Student: What is the target, and where does the binder sit?

Tutor: It is a NIPSNAP protein from Pseudomonadota, possibly just one domain of it. The site is a mostly helical surface with a neighbouring loop and strands. All structures and effects on binding here are computed by a predictive model, not measured.

Student: The target sequence is: MVVEERIYTLHHGKVPEYLALYEQDGRDIQLRILGCNVGYYSVDIGPQNTVVHLWAYDSLAERERRRAALTQNPEWQAYILKIRPLILVQETRILRPAGFFADWVSTQLEQADVI

The starting design, a 94-residue minibinder, is: SPMSILEFALELRLRRRAERGEEPDPEEAEQDARLERSIRRSQGVDPDDPAPYDPEAAARARAAGAAYEDIDVLFEIEIDDEETEAMIAYAKSQ

Modelled complex:
Amino acid sequence: MVVEERIYTLHHGKVPEYLALYEQDGRDIQLRILGCNVGYYSVDIGPQNTVVHLWAYDSLAERERRRAALTQNPEWQAYILKIRPLILVQETRILRPAGFFADWVSTQLEQADVI
Amino acid sequence: SPMSILEFALELRLRRRAERGEEPDPEEAEQDARLERSIRRSQGVDPDDPAPYDPEAAARARAAGAAYEDIDVLFEIEIDDEETEAMIAYAKSQ
């Protein structure tokens, strides 16, 4: 069981435009294909112009399968090309839930749709 | 089988440069190499193979069962507005 953290640093002042495009064109596709969103945030205090989103998977192999389906989806590709000019840096980390948090993440995965 | 979005991007960059009669500068050459490595990695081929990109070999790899392509490399290359529009149109035609 793993959680993928994706961090977007956006160009100055672009977070509202990014979130609007995500909600309009990207969110439904990503939810359907990746299945388990466990967080989606913009930074209020700290590094500005930053969005953080987190996705849970049963394994790295499951992440690989779901990411492959996502990146091959034509609507997702079109969405990525629209938001790409807003993004300055993209970073990714693979996290392990701490032992006391694992049950919550497992529950979210059990409730998630399968692609 | 149709080209992936990354293969389309690389072909578009190479074609436009050839139409202008230009050689890549070092930054453009590095970006082309990043695209080639990402395409090869997604096809299970050695991404550091020095052989130049071969569209026919790429088509054979797709037909042989290459099923995954990471498009995060698109955040690391420069794509102008004309290229962006062409790539969006290509993605939607798939």
């Amino acid at each position: 069981m793993v959680v993928e953290e994706r961090i977007y640093t956006l160009h100055h002042g672009k977070v509202p435009e990014y979130l609007a495009l995500y909600e309009q064109d990207g969110r439904d596709i990503q939810l359907r294909i990746l299945g388990c969103n466990v967080g989606y945030y913009s930074v209020d205090i700290g590094p500005q112009n930053t969005v953080v989103h987190l996705w849970a998977y049963d394994s790295l192999a499951e992440r690989e399968r779901r990411r492959a389906a996502l990146t091959q989806n034509p609507e997702w590709q079109a969405y990525i090309l629209k938001i790409r000019p807003l993004i300055l840096v993209q970073e990714t980390r693979i996290l392990r839930p701490a032992g006391f948090f694992a049950d919550w993440v497992s529950t979210q995965l059990e409730q998630a749709d399968v692609i | 089988s149709p080209m992936s979005i990354l293969e389309f991007a690389l072909e578009l960059r190479l074609r436009r440069r050839a139409e202008r009669g230009e050689e890549p500068d070092p930054e453009e050459a590095e970006q082309d190499a990043r695209l080639e490595r990402s395409i090869r990695r997604s096809q299970g081929v050695d991404p550091d193979d020095p052989a130049p990109y071969d569209p026919e070999a790429a088509a054979r790899a797709r037909a042989a069962g290459a099923a995954y392509e990471d498009i995060d490399v698109l955040f690391e290359i420069e794509i102008d507005d004309e290229e962006t529009e062409a790539m969006i149109a290509y993605a939607k035609s798939q």

Each step mutates the best binder so far, the parent sequence. What does Ile5→Gln + Leu74→Glu + Met87→Tyr + Ala91→Gln do?

Tutor: It ranks worse, with no reliable binding mode predicted. In the parent, Ile5 in the first helix rests against target Gln77, Met87 in the fifth meets target Leu81, and Leu74 makes a backbone hydrogen bond to target Arg84. More polar side chains may suit these spots poorly, but no single mutation can be blamed.

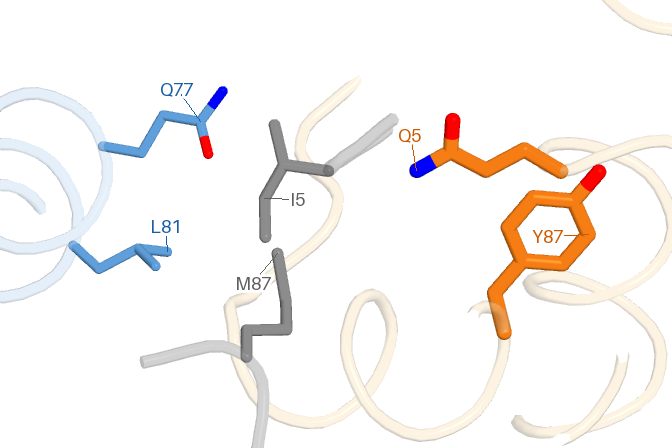
Ile5→Gln and Met87→Tyr overlaid on the parent's pose near target Gln77 and Leu81, with old side chains gray, new ones orange and target residues blue. The close-ups each come from a single predicted structure, whose polar contacts are dashed; a bond that most other predictions lack is treated as absent in the text.

Student: And Ala67→Ser + Tyr68→Phe + Leu74→Phe + Phe75→Ile?

Tutor: These are predicted to be tolerated, ranking about level, so the parent stays. The backbone hydrogen bonds from binder positions 67 and 74 survive. Phe75, in the fourth helix, lies against target Ile80, Arg84, Ile87 and Gln90; the smaller isoleucine keeps only Ile87. Phe68 loses target Arg67, but Phe74 gains target Leu81, so gains and losses may cancel.

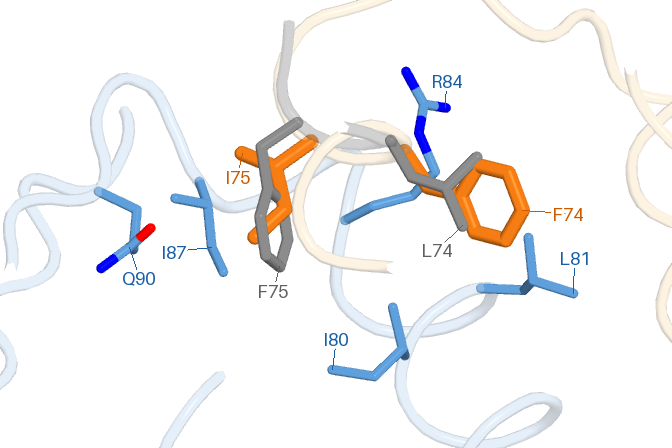
Phe75→Ile and Leu74→Phe with target Ile80, Leu81, Arg84, Ile87 and Gln90.

Student: What about Asp72→Leu + Ala91→Val?

Tutor: The pair ranks better and becomes the parent sequence. Ala91, in the fifth helix, only grazes target Pro74, Gln77 and Ala78, whereas valine fits snugly against them. Leu72 gives up the aspartate's salt bridges to target Arg6 and Arg67 and just brushes Gln90. The valine's packing plausibly outweighs that loss, though neither mutation is tested alone.

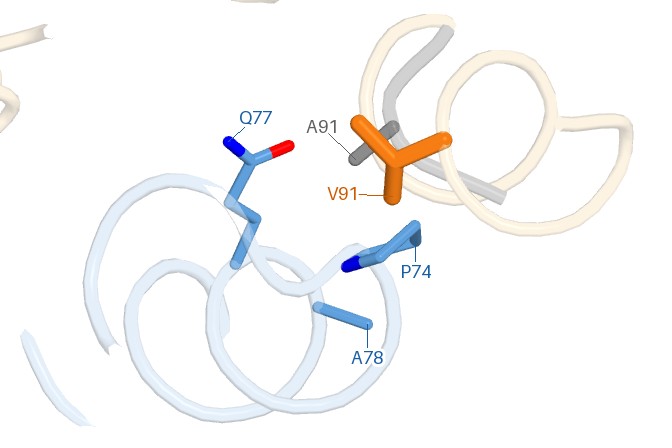
Ala91→Val beside target Pro74, Gln77 and Ala78.

Student: How does Tyr53→Phe + Ala67→Gly + Phe75→Asp + Met87→Tyr fare?

Tutor: Computed binding goes down sharply, and the binder's placement becomes uncertain. Aspartate puts a charge where Phe75 covers target Ile80 and Ile87, a likely cost. Glycine may also loosen the loop whose backbone bonds to target Gln72. Tyr53 has no stable target contact to lose.

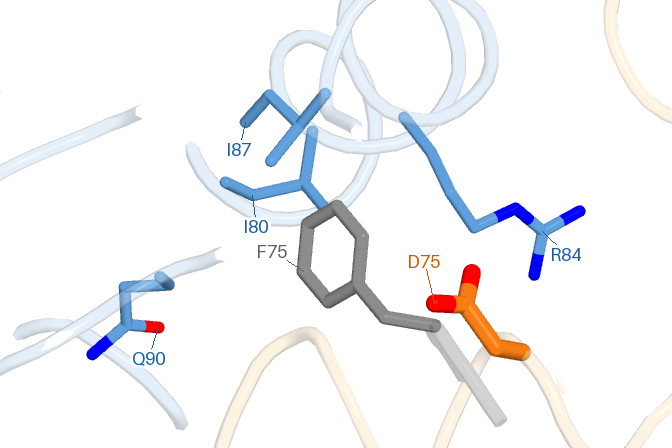
Phe75→Asp with target Ile80, Arg84, Ile87 and Gln90.

Student: What happens with Tyr68→His + Thr84→Met?

Tutor: It scores far below the parent, without a dependable predicted complex. The binder's loop residue Tyr68 leans on target Ala68, and Thr84 in the fifth helix skims target Leu81. Histidine is smaller than tyrosine and methionine longer than threonine, but this pair cannot show which matters.

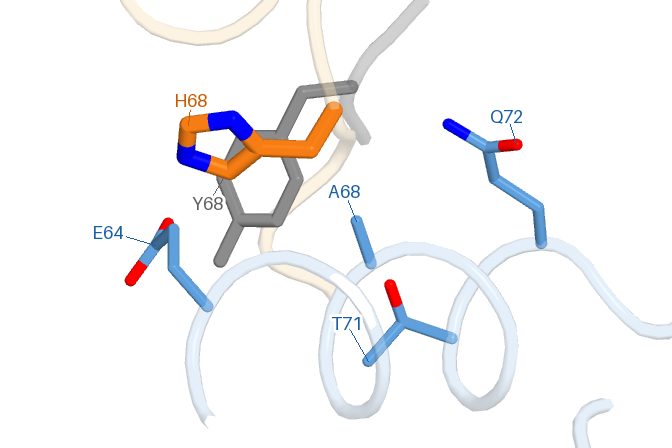
Tyr68→His near target Ala68, Thr71 and Gln72.

Student: And Glu69→Asp + Ile71→Phe + Phe75→Arg + Met87→Tyr?

Tutor: The predicted effect is strongly negative, leaving no trustworthy pose. The parent's Glu69 hydrogen-bonds to target Thr71 and Gln77, and its Ile71 sits against target Thr71 and Ile80. Phenylalanine may crowd that spot, while Arg75 would bring a positive charge near target Arg84.

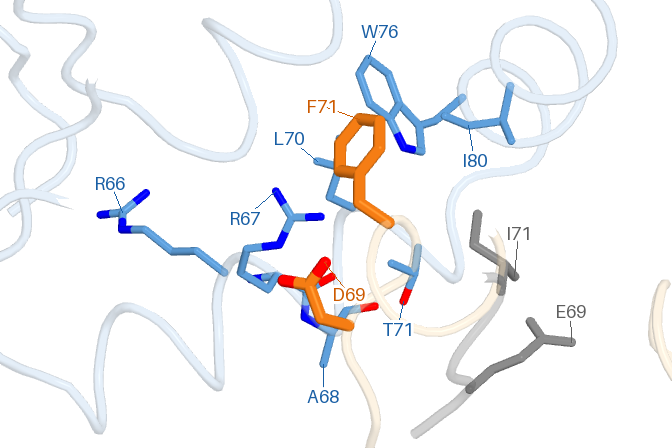
Ile71→Phe and Glu69→Asp overlaid on the parent's pose near target Arg67, Thr71, Trp76 and Ile80.

Student: What does Val91→Tyr do?

Tutor: It ranks far worse, and the model cannot place the binder reliably. Valine nestles against target Pro74, Gln77 and Ala78. With just this mutation made, a reasonable inference is that the space is too small for an aromatic ring.

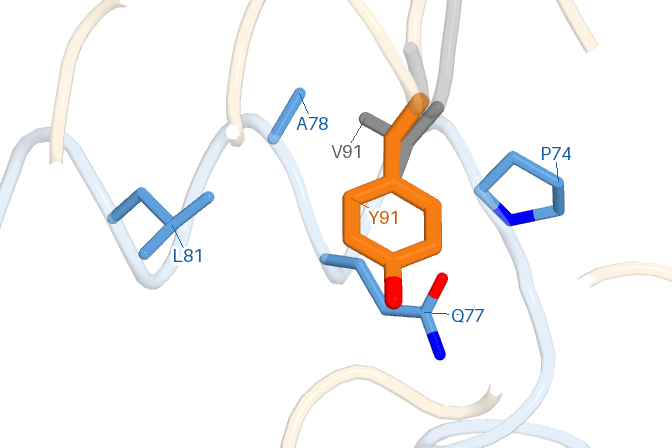
Val91→Tyr with target Pro74, Gln77, Ala78 and Leu81.

Student: How about Ile79→Gln + Ile88→Pro?

Tutor: They are predicted to be very damaging, with no clear docking arrangement. The binder's Ile79, in a loop, contacts target Arg84, and its Ile88 contacts target Leu81. Glutamine makes the first spot polar, while proline lacks a backbone NH and could disrupt the fifth helix.

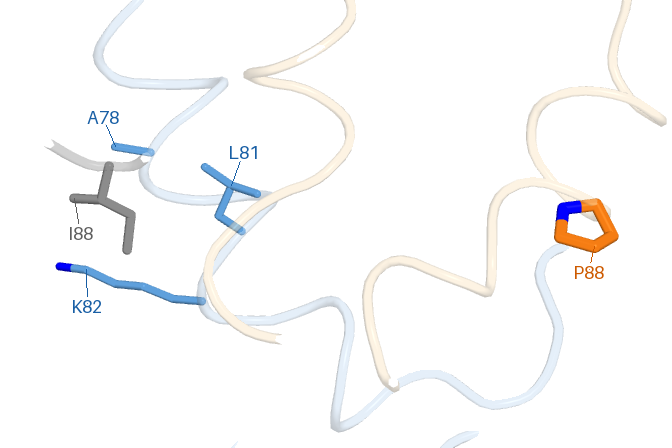
Ile88→Pro overlaid on the parent's pose near target Ala78, Leu81 and Lys82.

Student: And Met87→Ala + Lys92→Asn?

Tutor: Computed binding falls steeply, and no settled pose emerges. Asparagine would remove the repulsion between binder Lys92 and target Lys82. However, both mutations shorten side chains that touch the target, Met87 at Leu81 and Lys92 at Ala78, and that packing may matter more.

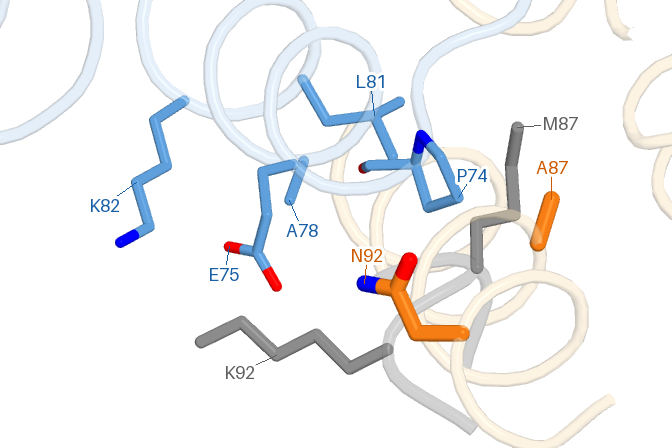
Lys92→Asn and Met87→Ala overlaid on the parent's pose near target Ala78, Leu81 and Lys82.

Student: What about Thr84→Met by itself?

Tutor: It scores far below the parent, again without a credible complex. Threonine's light touch on target Leu81 does not explain such a drop. Still, in this parent the methionine is enough to cause one, so Tyr68→His need not be responsible for the earlier result.

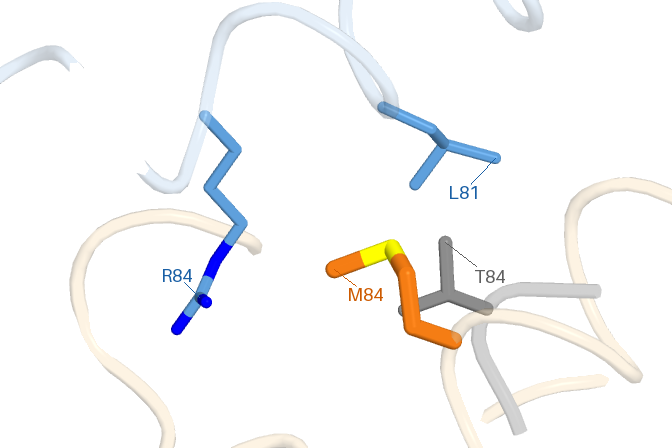
Thr84→Met beside target Leu81 and Arg84.

Student: How does Glu69→Tyr do?

Tutor: It ranks worse, and its binding mode is uncertain. Glu69 bonds to target Thr71 through the backbone and also hydrogen-bonds to target Gln77. A bulky ring may be hard to accommodate in this binder loop.

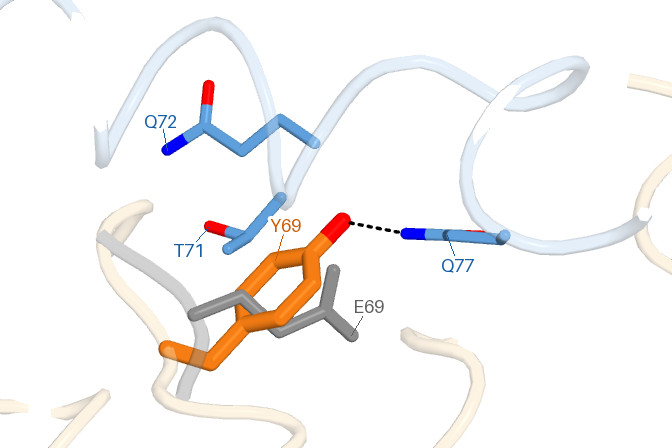
Glu69→Tyr near target Thr71, Gln72 and Gln77.

Student: And Leu6→Val + Leu72→Asp + Glu78→Asp + Thr84→Met?

Tutor: The predicted effect is positive, and this becomes the parent sequence. Asp72 restores the salt bridges to target Arg6 and Arg67, and Met84 settles against target Leu81, Arg84 and Pro85. Asp78 just reaches target Arg84, while Val6 makes no lasting contact. Meanwhile, binder Glu69 loses its hydrogen bonds and Ile79 its contact with target Arg84. Methionine at 84 thus seems to depend on context, perhaps needing the salt bridges to anchor the binder, though no partner mutation is isolated.

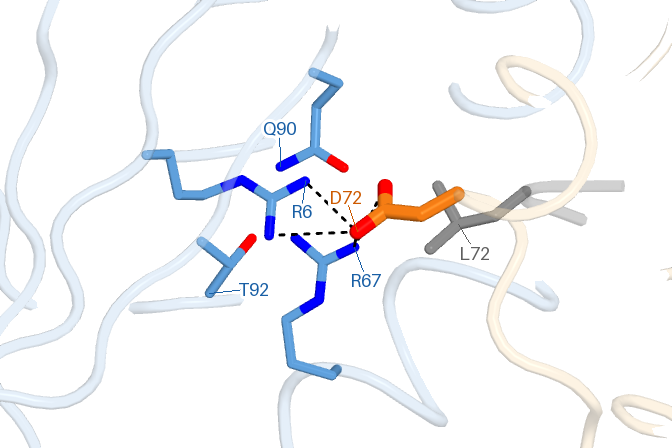
Leu72→Asp with target Arg6, Arg67, Gln90 and Thr92.

Student: What comes of Ile71→Phe + Asp72→Ala + Phe75→Asp + Ser93→Arg?

Tutor: It ranks far worse, with no convincing pose. The parent's Ile71 now lies against target Thr71, Trp76, Gln77 and Ile80, where a ring may not fit. Ala72 cannot form salt bridges, and Asp75 gives up the aromatic contact, so the fourth helix probably loses much of its grip. Ser93 has no steady partner on the target.

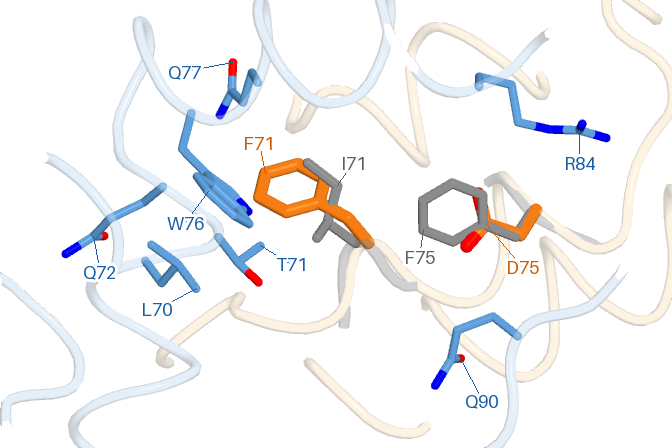
Ile71→Phe and Phe75→Asp overlaid on the parent's pose near target Thr71, Trp76, Arg84 and Gln90.

Student: And Ile5→Thr + Tyr68→Ile + Ile77→Val + Asp78→Glu?

Tutor: This set is predicted to be highly damaging, and the pose is unresolved. Smaller side chains might weaken the contacts of Ile5 with target Gln77 and Tyr68 with target Gln72. Binder Ile77 bonds to target Arg84 through its backbone, which valine could also do. The cause remains unclear.

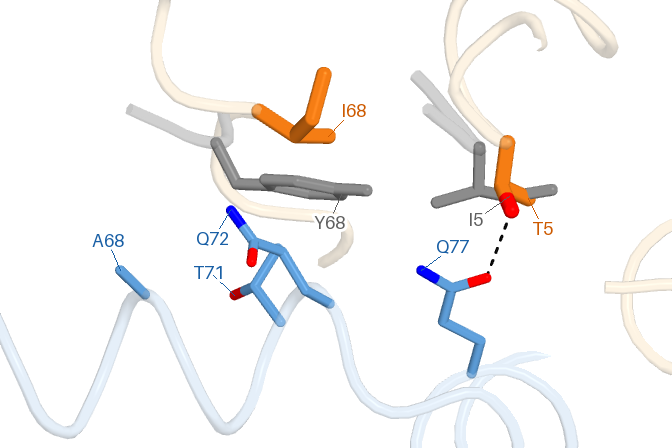
Tyr68→Ile and Ile5→Thr near target Ala68, Thr71, Gln72 and Gln77.

Student: What about Ile5→Phe + Tyr68→Glu + Phe75→Thr + Asp78→Asn?

Tutor: Computed binding drops a long way, with no reliable placement. The rings at binder positions 68 and 75 give way to smaller polar groups, position 5 grows bulkier, and a negative charge near target Arg84 disappears. Threonine probably covers target Ile80 and Ile87 poorly, but any of these could contribute.

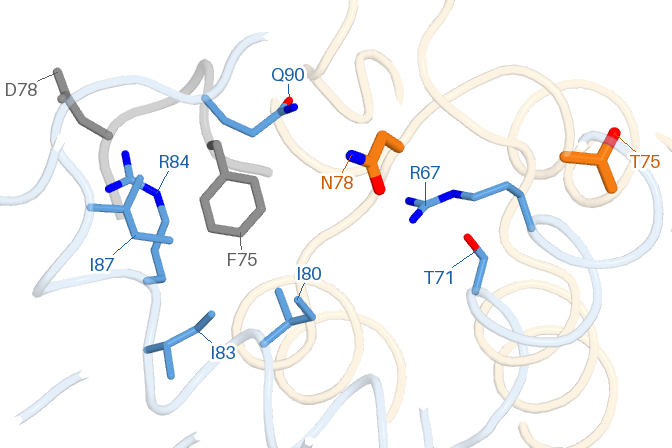
Phe75→Thr and Asp78→Asn overlaid on the parent's pose near target Ile80, Arg84, Ile87 and Gln90.

Student: What does Glu69→Ala do?

Tutor: It scores far above the parent and is carried forward. Both side chains only graze target Thr71, so the contacts do not explain the gain. With its hydrogen bonds already gone, the glutamate may be a needless charge at the interface, and a small residue may let the loop sit more comfortably.

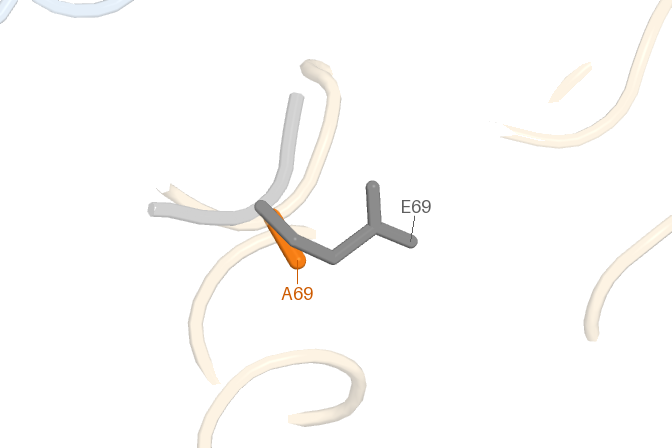
Glu69→Ala, with no target residue close enough to be drawn.

Student: And Ala69→Gly + Asp72→Pro + Met84→Asn + Val91→Leu?

Tutor: It ranks far worse, with no dependable complex, so the parent stays. Proline removes the salt bridges and may distort the fourth helix. Asparagine replaces the methionine on target Leu81 and Pro85 with a short polar group, leucine may crowd target Gln77 and Ala78, and glycine adds loop flexibility. Their shares cannot be separated.

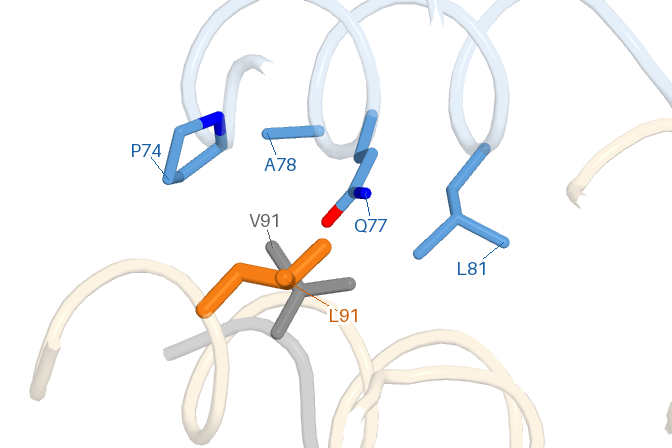
Val91→Leu with target Pro74, Gln77, Ala78 and Leu81.

Student: Which design is best overall?

Tutor: The one from the Glu69→Ala step. It ranks far better than the start, has a confidently predicted interface, and carries Leu6→Val + Glu69→Ala + Glu78→Asp + Thr84→Met + Ala91→Val.

Its sequence is: SPMSIVEFALELRLRRRAERGEEPDPEEAEQDARLERSIRRSQGVDPDDPAPYDPEAAARARAAGAAYADIDVLFEIDIDDEEMEAMIAYVKSQ

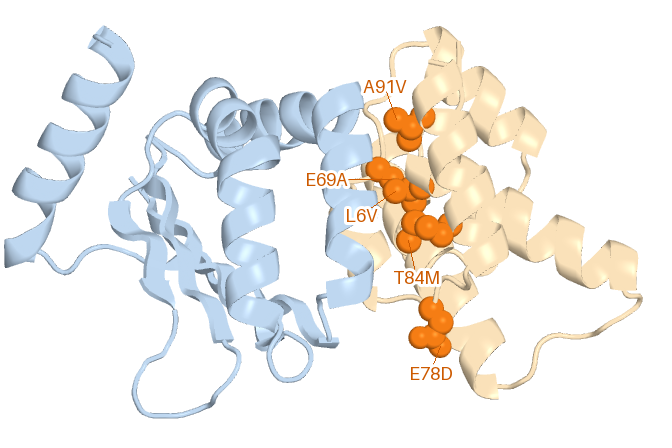
The whole final complex, with the target pale blue, the binder pale orange and side chains that differ from the start as orange spheres.

Student: So what does this target want from a binder?

Tutor: The predictions favor hydrophobic cover for its helical face, with acidic residues alongside. Binder Ile71 and Phe75 cover target Ile80, with Phe75 also reaching target Ile87. Binder Ile5, Met87, Ile88 and, in the right context, Met84 surround target Leu81, while a compact valine at 91 fits against target Gln77 and Ala78. Binder Asp72 pairs with target Arg6 and Arg67, although one improved design does without it, and Asp70 also pairs with Arg67. The backbones of binder Leu74 and Ile77 bond to target Arg84, and the loop is best with alanine at 69.

The predictions disfavor tyrosine at binder positions 69 and 91. On weaker evidence, from combined mutations, they also argue against charged or polar residues at 75, phenylalanine at 71, replacing Met87, and proline in the contacting helices.